Designing a minibinder against an ArsR family transcriptional regulator

The surface our binder covers is mostly helical, with a hydrophobic middle, an acidic edge on one side and a basic edge on the other. It belongs to an ArsR family transcriptional regulator. Every structure and outcome here is computed, and none is measured.

Here is the target: MEESTAESCCNVVHVETVALVREASLPEQEVTELAAVFAVLGDPTRIRILRALSVSEMCVCDLAAALQMTQSAVSHQLRLLRNLRIIKRRKSGRMNYYSLDDDHILNLFETGLHHVSHR

And here is the starting binder: GGGEDEEEAEEEEQRRAAEMWKIGMAIMRKIVEYARKHNASEKILQKYLKKILDIVLDYLALEGPDDKTTKKYLKKLAKKYKEFVKEVKASQ

This is the structural model for those sequences.
Amino acid sequence: MEESTAESCCNVVHVETVALVREASLPEQEVTELAAVFAVLGDPTRIRILRALSVSEMCVCDLAAALQMTQSAVSHQLRLLRNLRIIKRRKSGRMNYYSLDDDHILNLFETGLHHVSHR
Amino acid sequence: GGGEDEEEAEEEEQRRAAEMWKIGMAIMRKIVEYARKHNASEKILQKYLKKILDIVLDYLALEGPDDKTTKKYLKKLAKKYKEFVKEVKASQ
Repeated sequence: MEESTAESCCNVVHVETVALVREASLPEQEVTELAAVFAVLGDPTRIRILRALSVSEMCVCDLAAALQMTQSAVSHQLRLLRNLRIIKRRKSGRMNYYSLDDDHILNLFETGLHHVSHR
Repeated sequence: GGGEDEEEAEEEEQRRAAEMWKIGMAIMRKIVEYARKHNASEKILQKYLKKILDIVLDYLALEGPDDKTTKKYLKKLAKKYKEFVKEVKASQ
């Protein structure tokens, strides 16, 4: 009988709370883009690069050495990250130096580290 | 000379990248809307959102893509969307 199911489960809809949540909802475009940004940041290789750049501005050669990656692999990731405006490039003579472009991305990264590093 | 040409190429690369990102996000939004309308499984939804994002990111990692390459990637995105629709229908 449907009676026991209705009484035993959380079928109660709190209409005032639901209305508040719906009124505060984000446009689907914003939800999609935010989720994509988190997915971009959720790559272990990109996390290692972003951590390195949070410590110091670096060139490709130094990043490759620090991360034990090929320069080609590092350059691949740096082009992607720069085109997303997560990092920026500064030219100095023949050298290209990379650094974090957005304080908000740095803050998000550090908050995530704090969360996973319970001591 | 060379410095100005490099700056113009970099600006064009970033302009193409911004447009490809925008197109990718629009396709991902369409995937979400279609999945919701047709009650697609969460597994299928996440699979194809990742596939679309991966195609976009692969493009953004390219060095100086030209119009031919950009058109190739737009075709990849369109094909992947069609595969998504087919998989949703097959799962019903």

The binder lays two helices across this surface. Its first runs from the target's Lys91 and Arg82 to Glu28, and its second crosses the target's Ala36, Val40 and Leu80. Each design mutates the binder and is compared with the parent sequence, the best so far.

We begin with Q14E and E63V, a form predicted to grip the target less tightly. On the first helix, Glu14 forms a salt bridge with the target's Arg82, which Gln14 only grazes, but the binder's Glu10 loses that same arginine. Loop residue 63 still rests against the target's Arg79. The acids may simply be trading a partner.

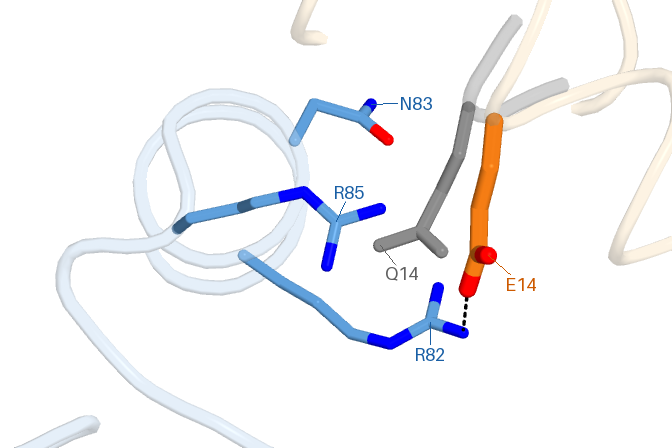
Q14E beside the target's Arg82, Asn83 and Arg85, with the old side chain gray, the new one orange and target residues blue. Each close-up shows one of several predicted models, with close polar atoms joined by dashes; the text counts only contacts that most of the models share.

With R29K and L57R, the binder likely ranks far below the parent sequence. Lys29 keeps the target's Gln29 but loses Glu28. On the second helix, Arg57 gives up leucine's contact with the target's Val40 and approaches its Arg46, plausibly a repulsive encounter.

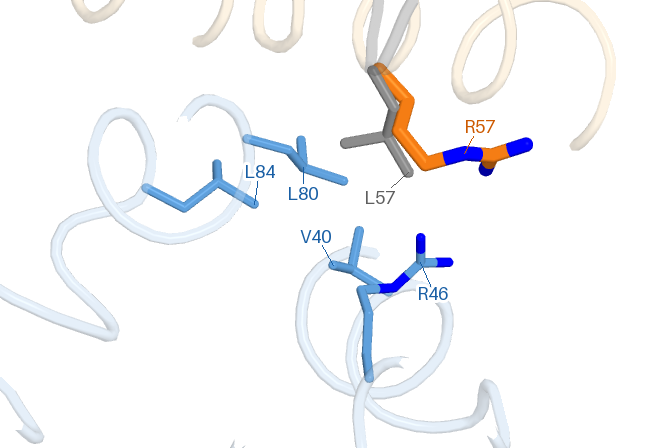
L57R among the target's Val40, Arg46, Leu80 and Leu84.

After L57I and A61M, modelled binding moves upward. Ile57 retains the target's Val40 and Leu80. Met61 keeps alanine's contacts with the target's His76 and Arg79 and also reaches Leu80. Fuller hydrophobic packing may explain the gain, though we cannot divide the credit. Both mutations enter the parent sequence.

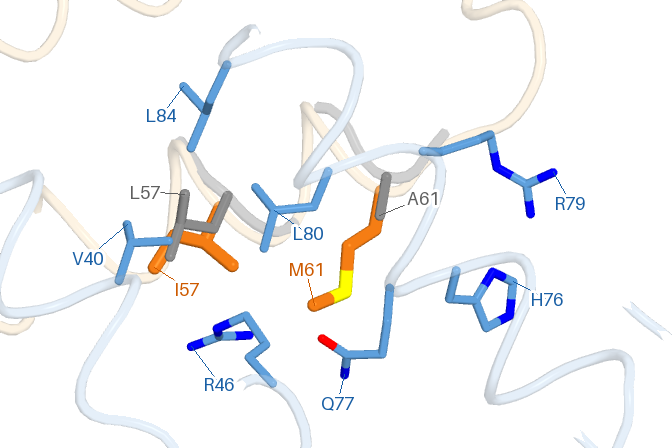
L57I and A61M with the target's Val40, Arg46, His76, Arg79 and Leu80.

For E10D with M61A, the predicted verdict is destabilizing for binding. The shorter Asp10 still pairs with the target's Arg82 and Arg89, but loses Lys91 and the packing against Arg82. Ala61 no longer reaches the target's Leu80, so both positions give up contact.

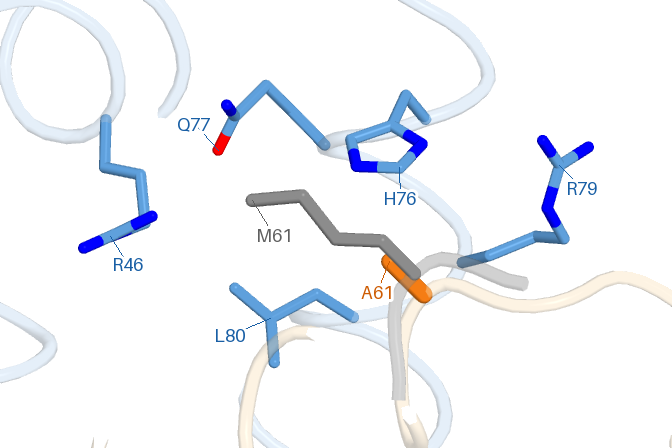
M61A near the target's His76, Arg79 and Leu80.

The A17R and W21I form is expected to grip far less tightly. In the parent sequence, Ala17 sits against the target's Asn83, while Trp21 covers its Ala36, Val37 and Leu84 and hydrogen bonds to Glu33. The variant cannot be placed reliably, so crowding by arginine and loss of the broad ring are only possible explanations.

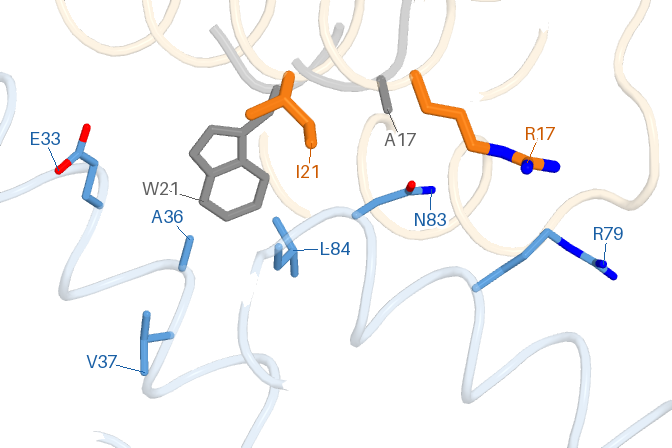
A17R and W21I with the target's Glu33, Ala36, Val37, Asn83 and Leu84.

With E10D and E63A, the binder likely ranks alongside the parent sequence, which we keep. Asp10 sheds the same contacts as before, and Ala63 touches the target's Arg79 without glutamate's salt bridge. Those pairings appear dispensable, hinting that the earlier setback with E10D owes more to losing Met61.

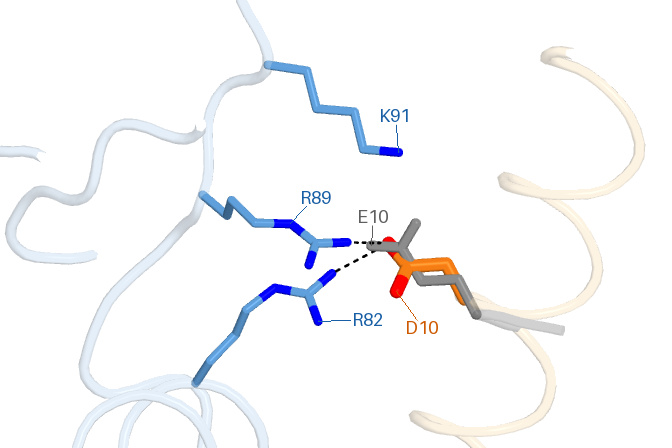
E10D facing the target's Arg82, Arg89 and Lys91.

Following R36M and L53I, computed binding falls steeply. Met36 cannot replace arginine's salt bridge to the target's Glu28. Ile53 still meets the target's Ala36, but the binder's Trp21 loses hold of Glu33. A weakened hold on the acidic edge could be the reason.

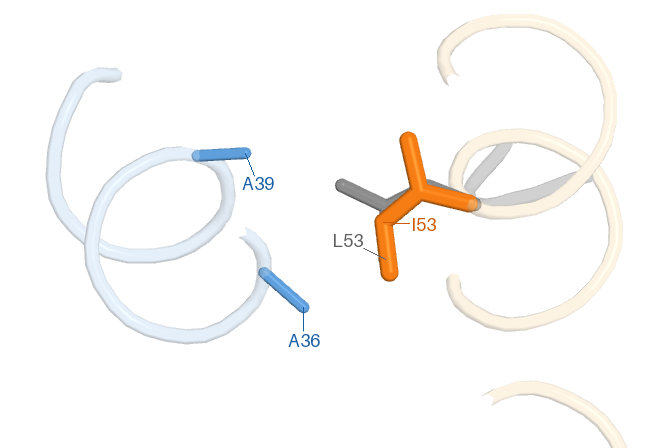
L53I beside the target's Ala36 and Ala39.

The pair E13W and E63L is predicted to destabilize binding. Glu13 only brushes the target's Arg79, and tryptophan finds no lasting partner. Leu63 touches that arginine without a salt bridge. Since Ala63 also lacks the bridge in a neutral design, these contacts leave the decline unexplained.

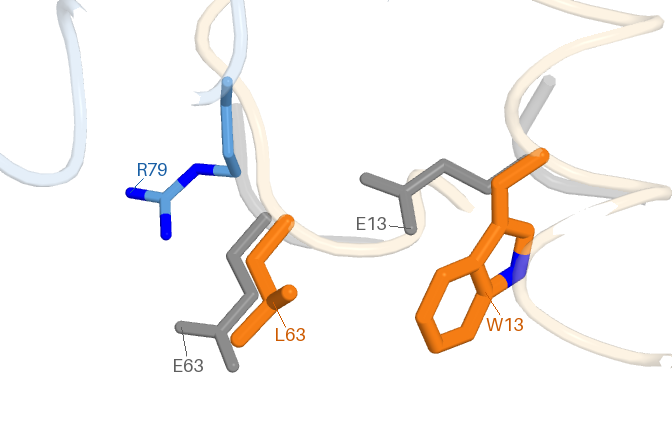
E13W and E63L around the target's Arg79.

The E10L and I57K form grips less tightly in the model. Leu10 rests on the target's Arg89 without glutamate's salt bridges, although nearby binder acids form new ones. Lys57 loses the target's Leu80 and, like arginine before it, brings positive charge near Arg46, probably an unfavorable setting.

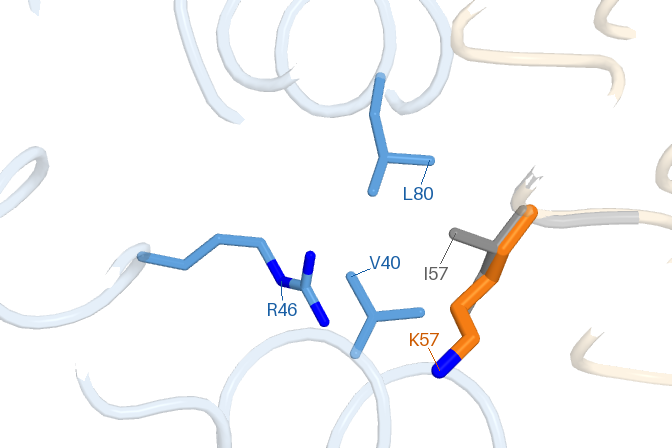
I57K with the target's Val40, Arg46 and Leu80.

With V32N and L60I, the binder likely ranks below the parent sequence. Val32 lies against the target's Glu28, which the polar asparagine merely skims. Ile60 keeps the target's Leu80 and Asn83 but loses Leu84, perhaps because branching near the backbone changes its reach.

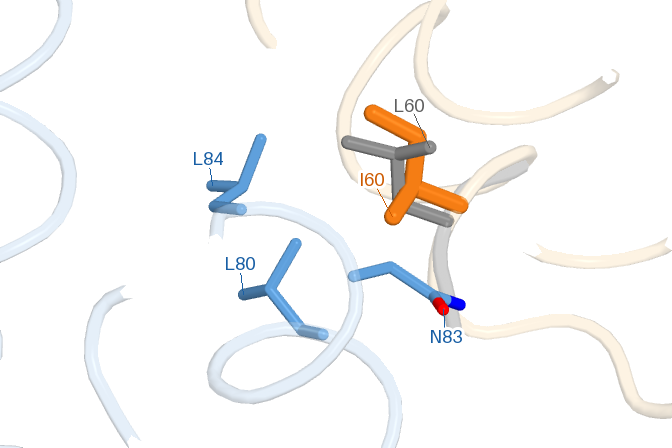
L60I against the target's Leu80, Asn83 and Leu84.

After L60A and M61I, predicted binding moves sharply downward. Ala60 keeps a backbone hydrogen bond to the target's Asn83 but loses all of leucine's packing. Ile61 holds the target's His76 yet misses Leu80. Together they seem to strip cover from the hydrophobic middle.

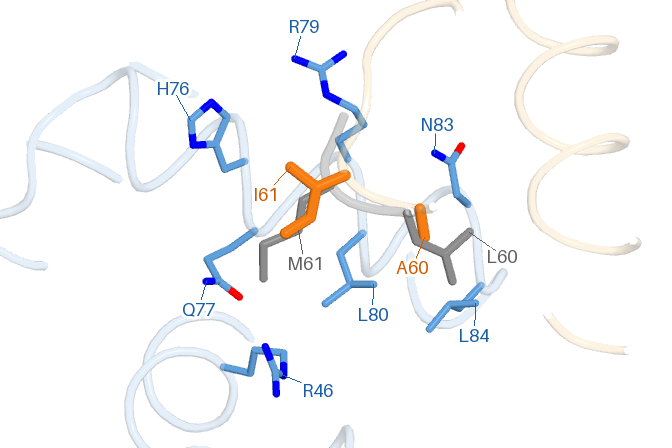
L60A and M61I near the target's His76, Arg79, Leu80, Asn83 and Leu84.

For E6M with M61E, the computed verdict is destabilizing. Met6 loses the salt bridge to the target's Lys91. Glu61 keeps the target's His76 and Leu80, adding a salt bridge to Arg46 and a hydrogen bond to Gln77. Those gains may not repay the lost bridge or the cost of pulling a charge out of water.

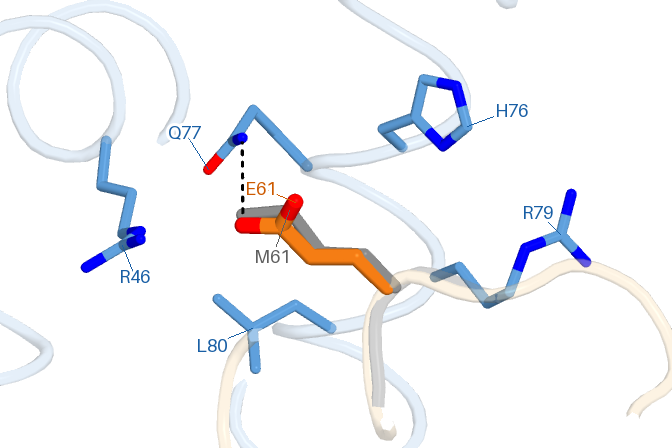
M61E among the target's Arg46, His76, Gln77, Arg79 and Leu80.

The G2E and Y34F form is predicted to grip about as tightly as the parent sequence, which stands. Neither position, in the opening loop or on the first helix, makes lasting contact with the target before or after.

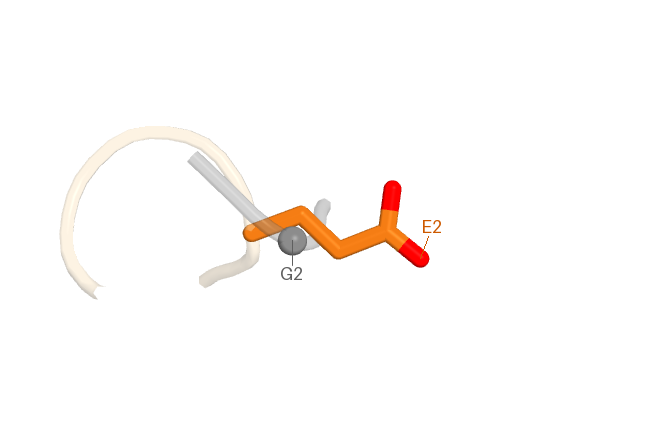
G2E, with no target residue near enough to draw.

With Q14Y and R29T, the binder likely ranks above the parent sequence. Where glutamine only grazes the surface, Tyr14 hydrogen bonds to the target's Arg82 and lies against Arg82, Asn83 and Arg85. Thr29 preserves contact with the target's Glu28 and Gln29. An aromatic ring suits arginine's flat end, though neither mutation is tested alone. We carry both forward.

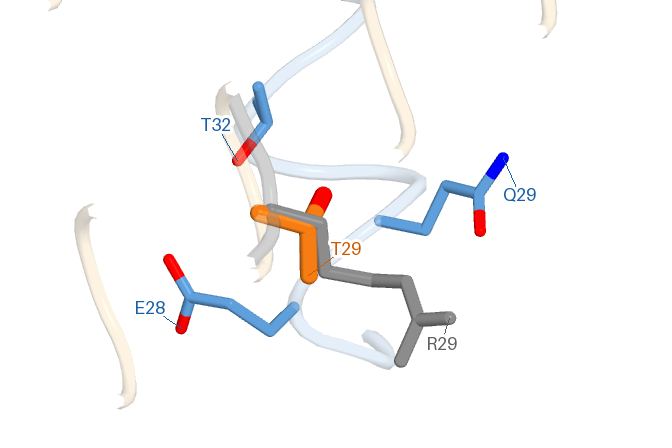
R29T beside the target's Glu28, Gln29 and Thr32.

After E10Y and L60M, modelled binding moves neither up nor down, and the parent sequence stays. Tyr10 replaces salt bridges with packing on the target's Arg82 and Arg89, while the binder's Glu7 picks up Arg89. Met60 still covers the target's Leu80, Asn83 and Leu84, apparently standing in for leucine.

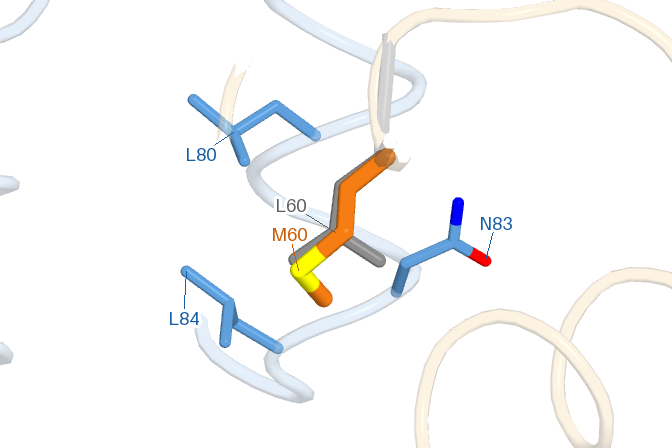
L60M with the target's Leu80, Asn83 and Leu84.

The pair A17L and T29K is predicted to be strongly destabilizing. Ala17 ordinarily meets the target's Asn83, and Thr29 its Glu28 and Gln29, but the variant has no dependable bound structure. Position 17 may lack room, yet Lys29 also appears in an earlier steep decline, so either could contribute.

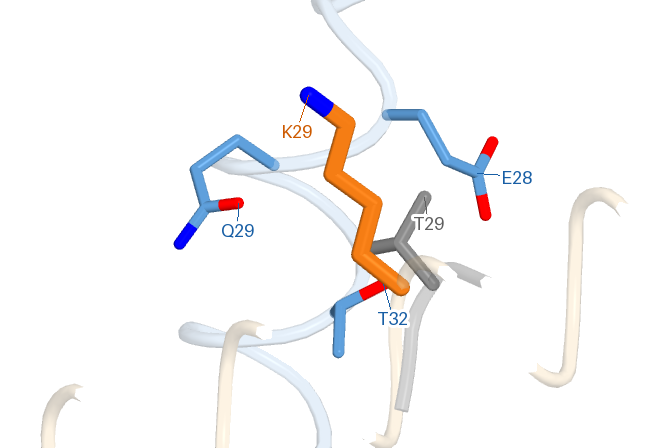
T29K near the target's Glu28, Gln29 and Thr32.

The E13Q and L53E form is expected to grip far less tightly. Glu13 only brushes the target's Asn83 in the parent sequence, whereas Leu53 rests on its Ala36. No trustworthy placement emerges, but a charge against that nonpolar patch is a plausible cause.

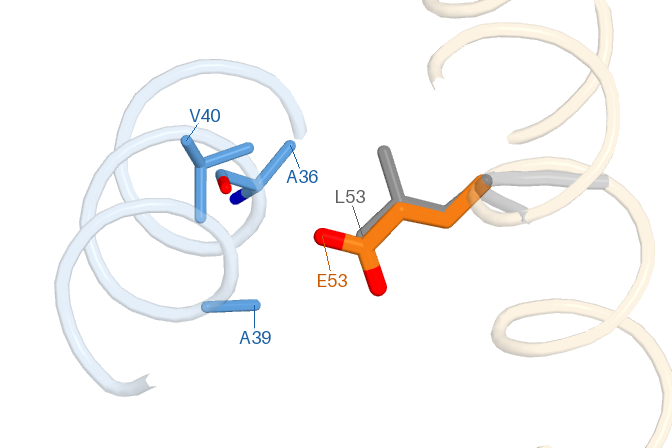
L53E, laid onto the earlier design's pose, beside the target's Ala36, Ala39 and Val40.

The best design overall carries Q14Y, R29T, L57I and A61M, and is predicted to bind better than the start, with a confidently modelled interface.

Its sequence is: GGGEDEEEAEEEEYRRAAEMWKIGMAIMTKIVEYARKHNASEKILQKYLKKILDIVIDYLMLEGPDDKTTKKYLKKLAKKYKEFVKEVKASQ

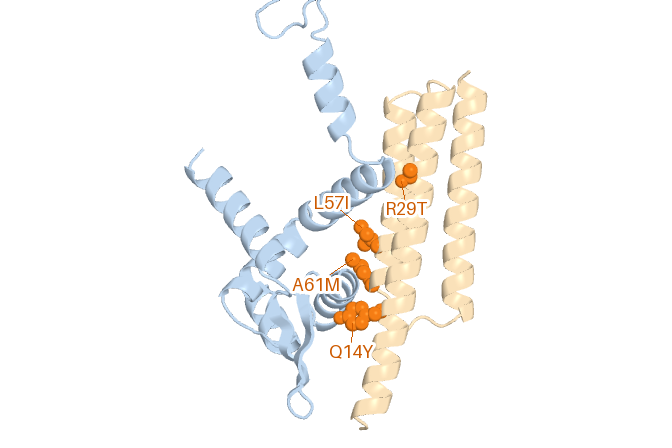
The final complex, with the target pale blue, the binder pale orange and side chains that differ from the start as orange spheres.

So what does this target want? Bearing in mind that mutations come in pairs, the predictions favor nonpolar cover for its middle: the binder's Trp21 and Leu53 over the target's Ala36, Ile57 over Val40 and Leu80, leucine or methionine at 60 reaching Leu84, and Met61 reaching Leu80. At the acidic edge, they favor keeping the binder's Arg36, Val32 and Thr29 against the target's Glu28. At the basic edge, they favor the binder's Tyr14 on the target's Arg82, a small Ala17 by Asn83 and Glu6 opposite Lys91, with some freedom at binder positions 10 and 63. They argue against positive charge at binder position 57, acids at 53 or 61, lysine at 29, bulk at 17, and shrinking 21, 60 or 61.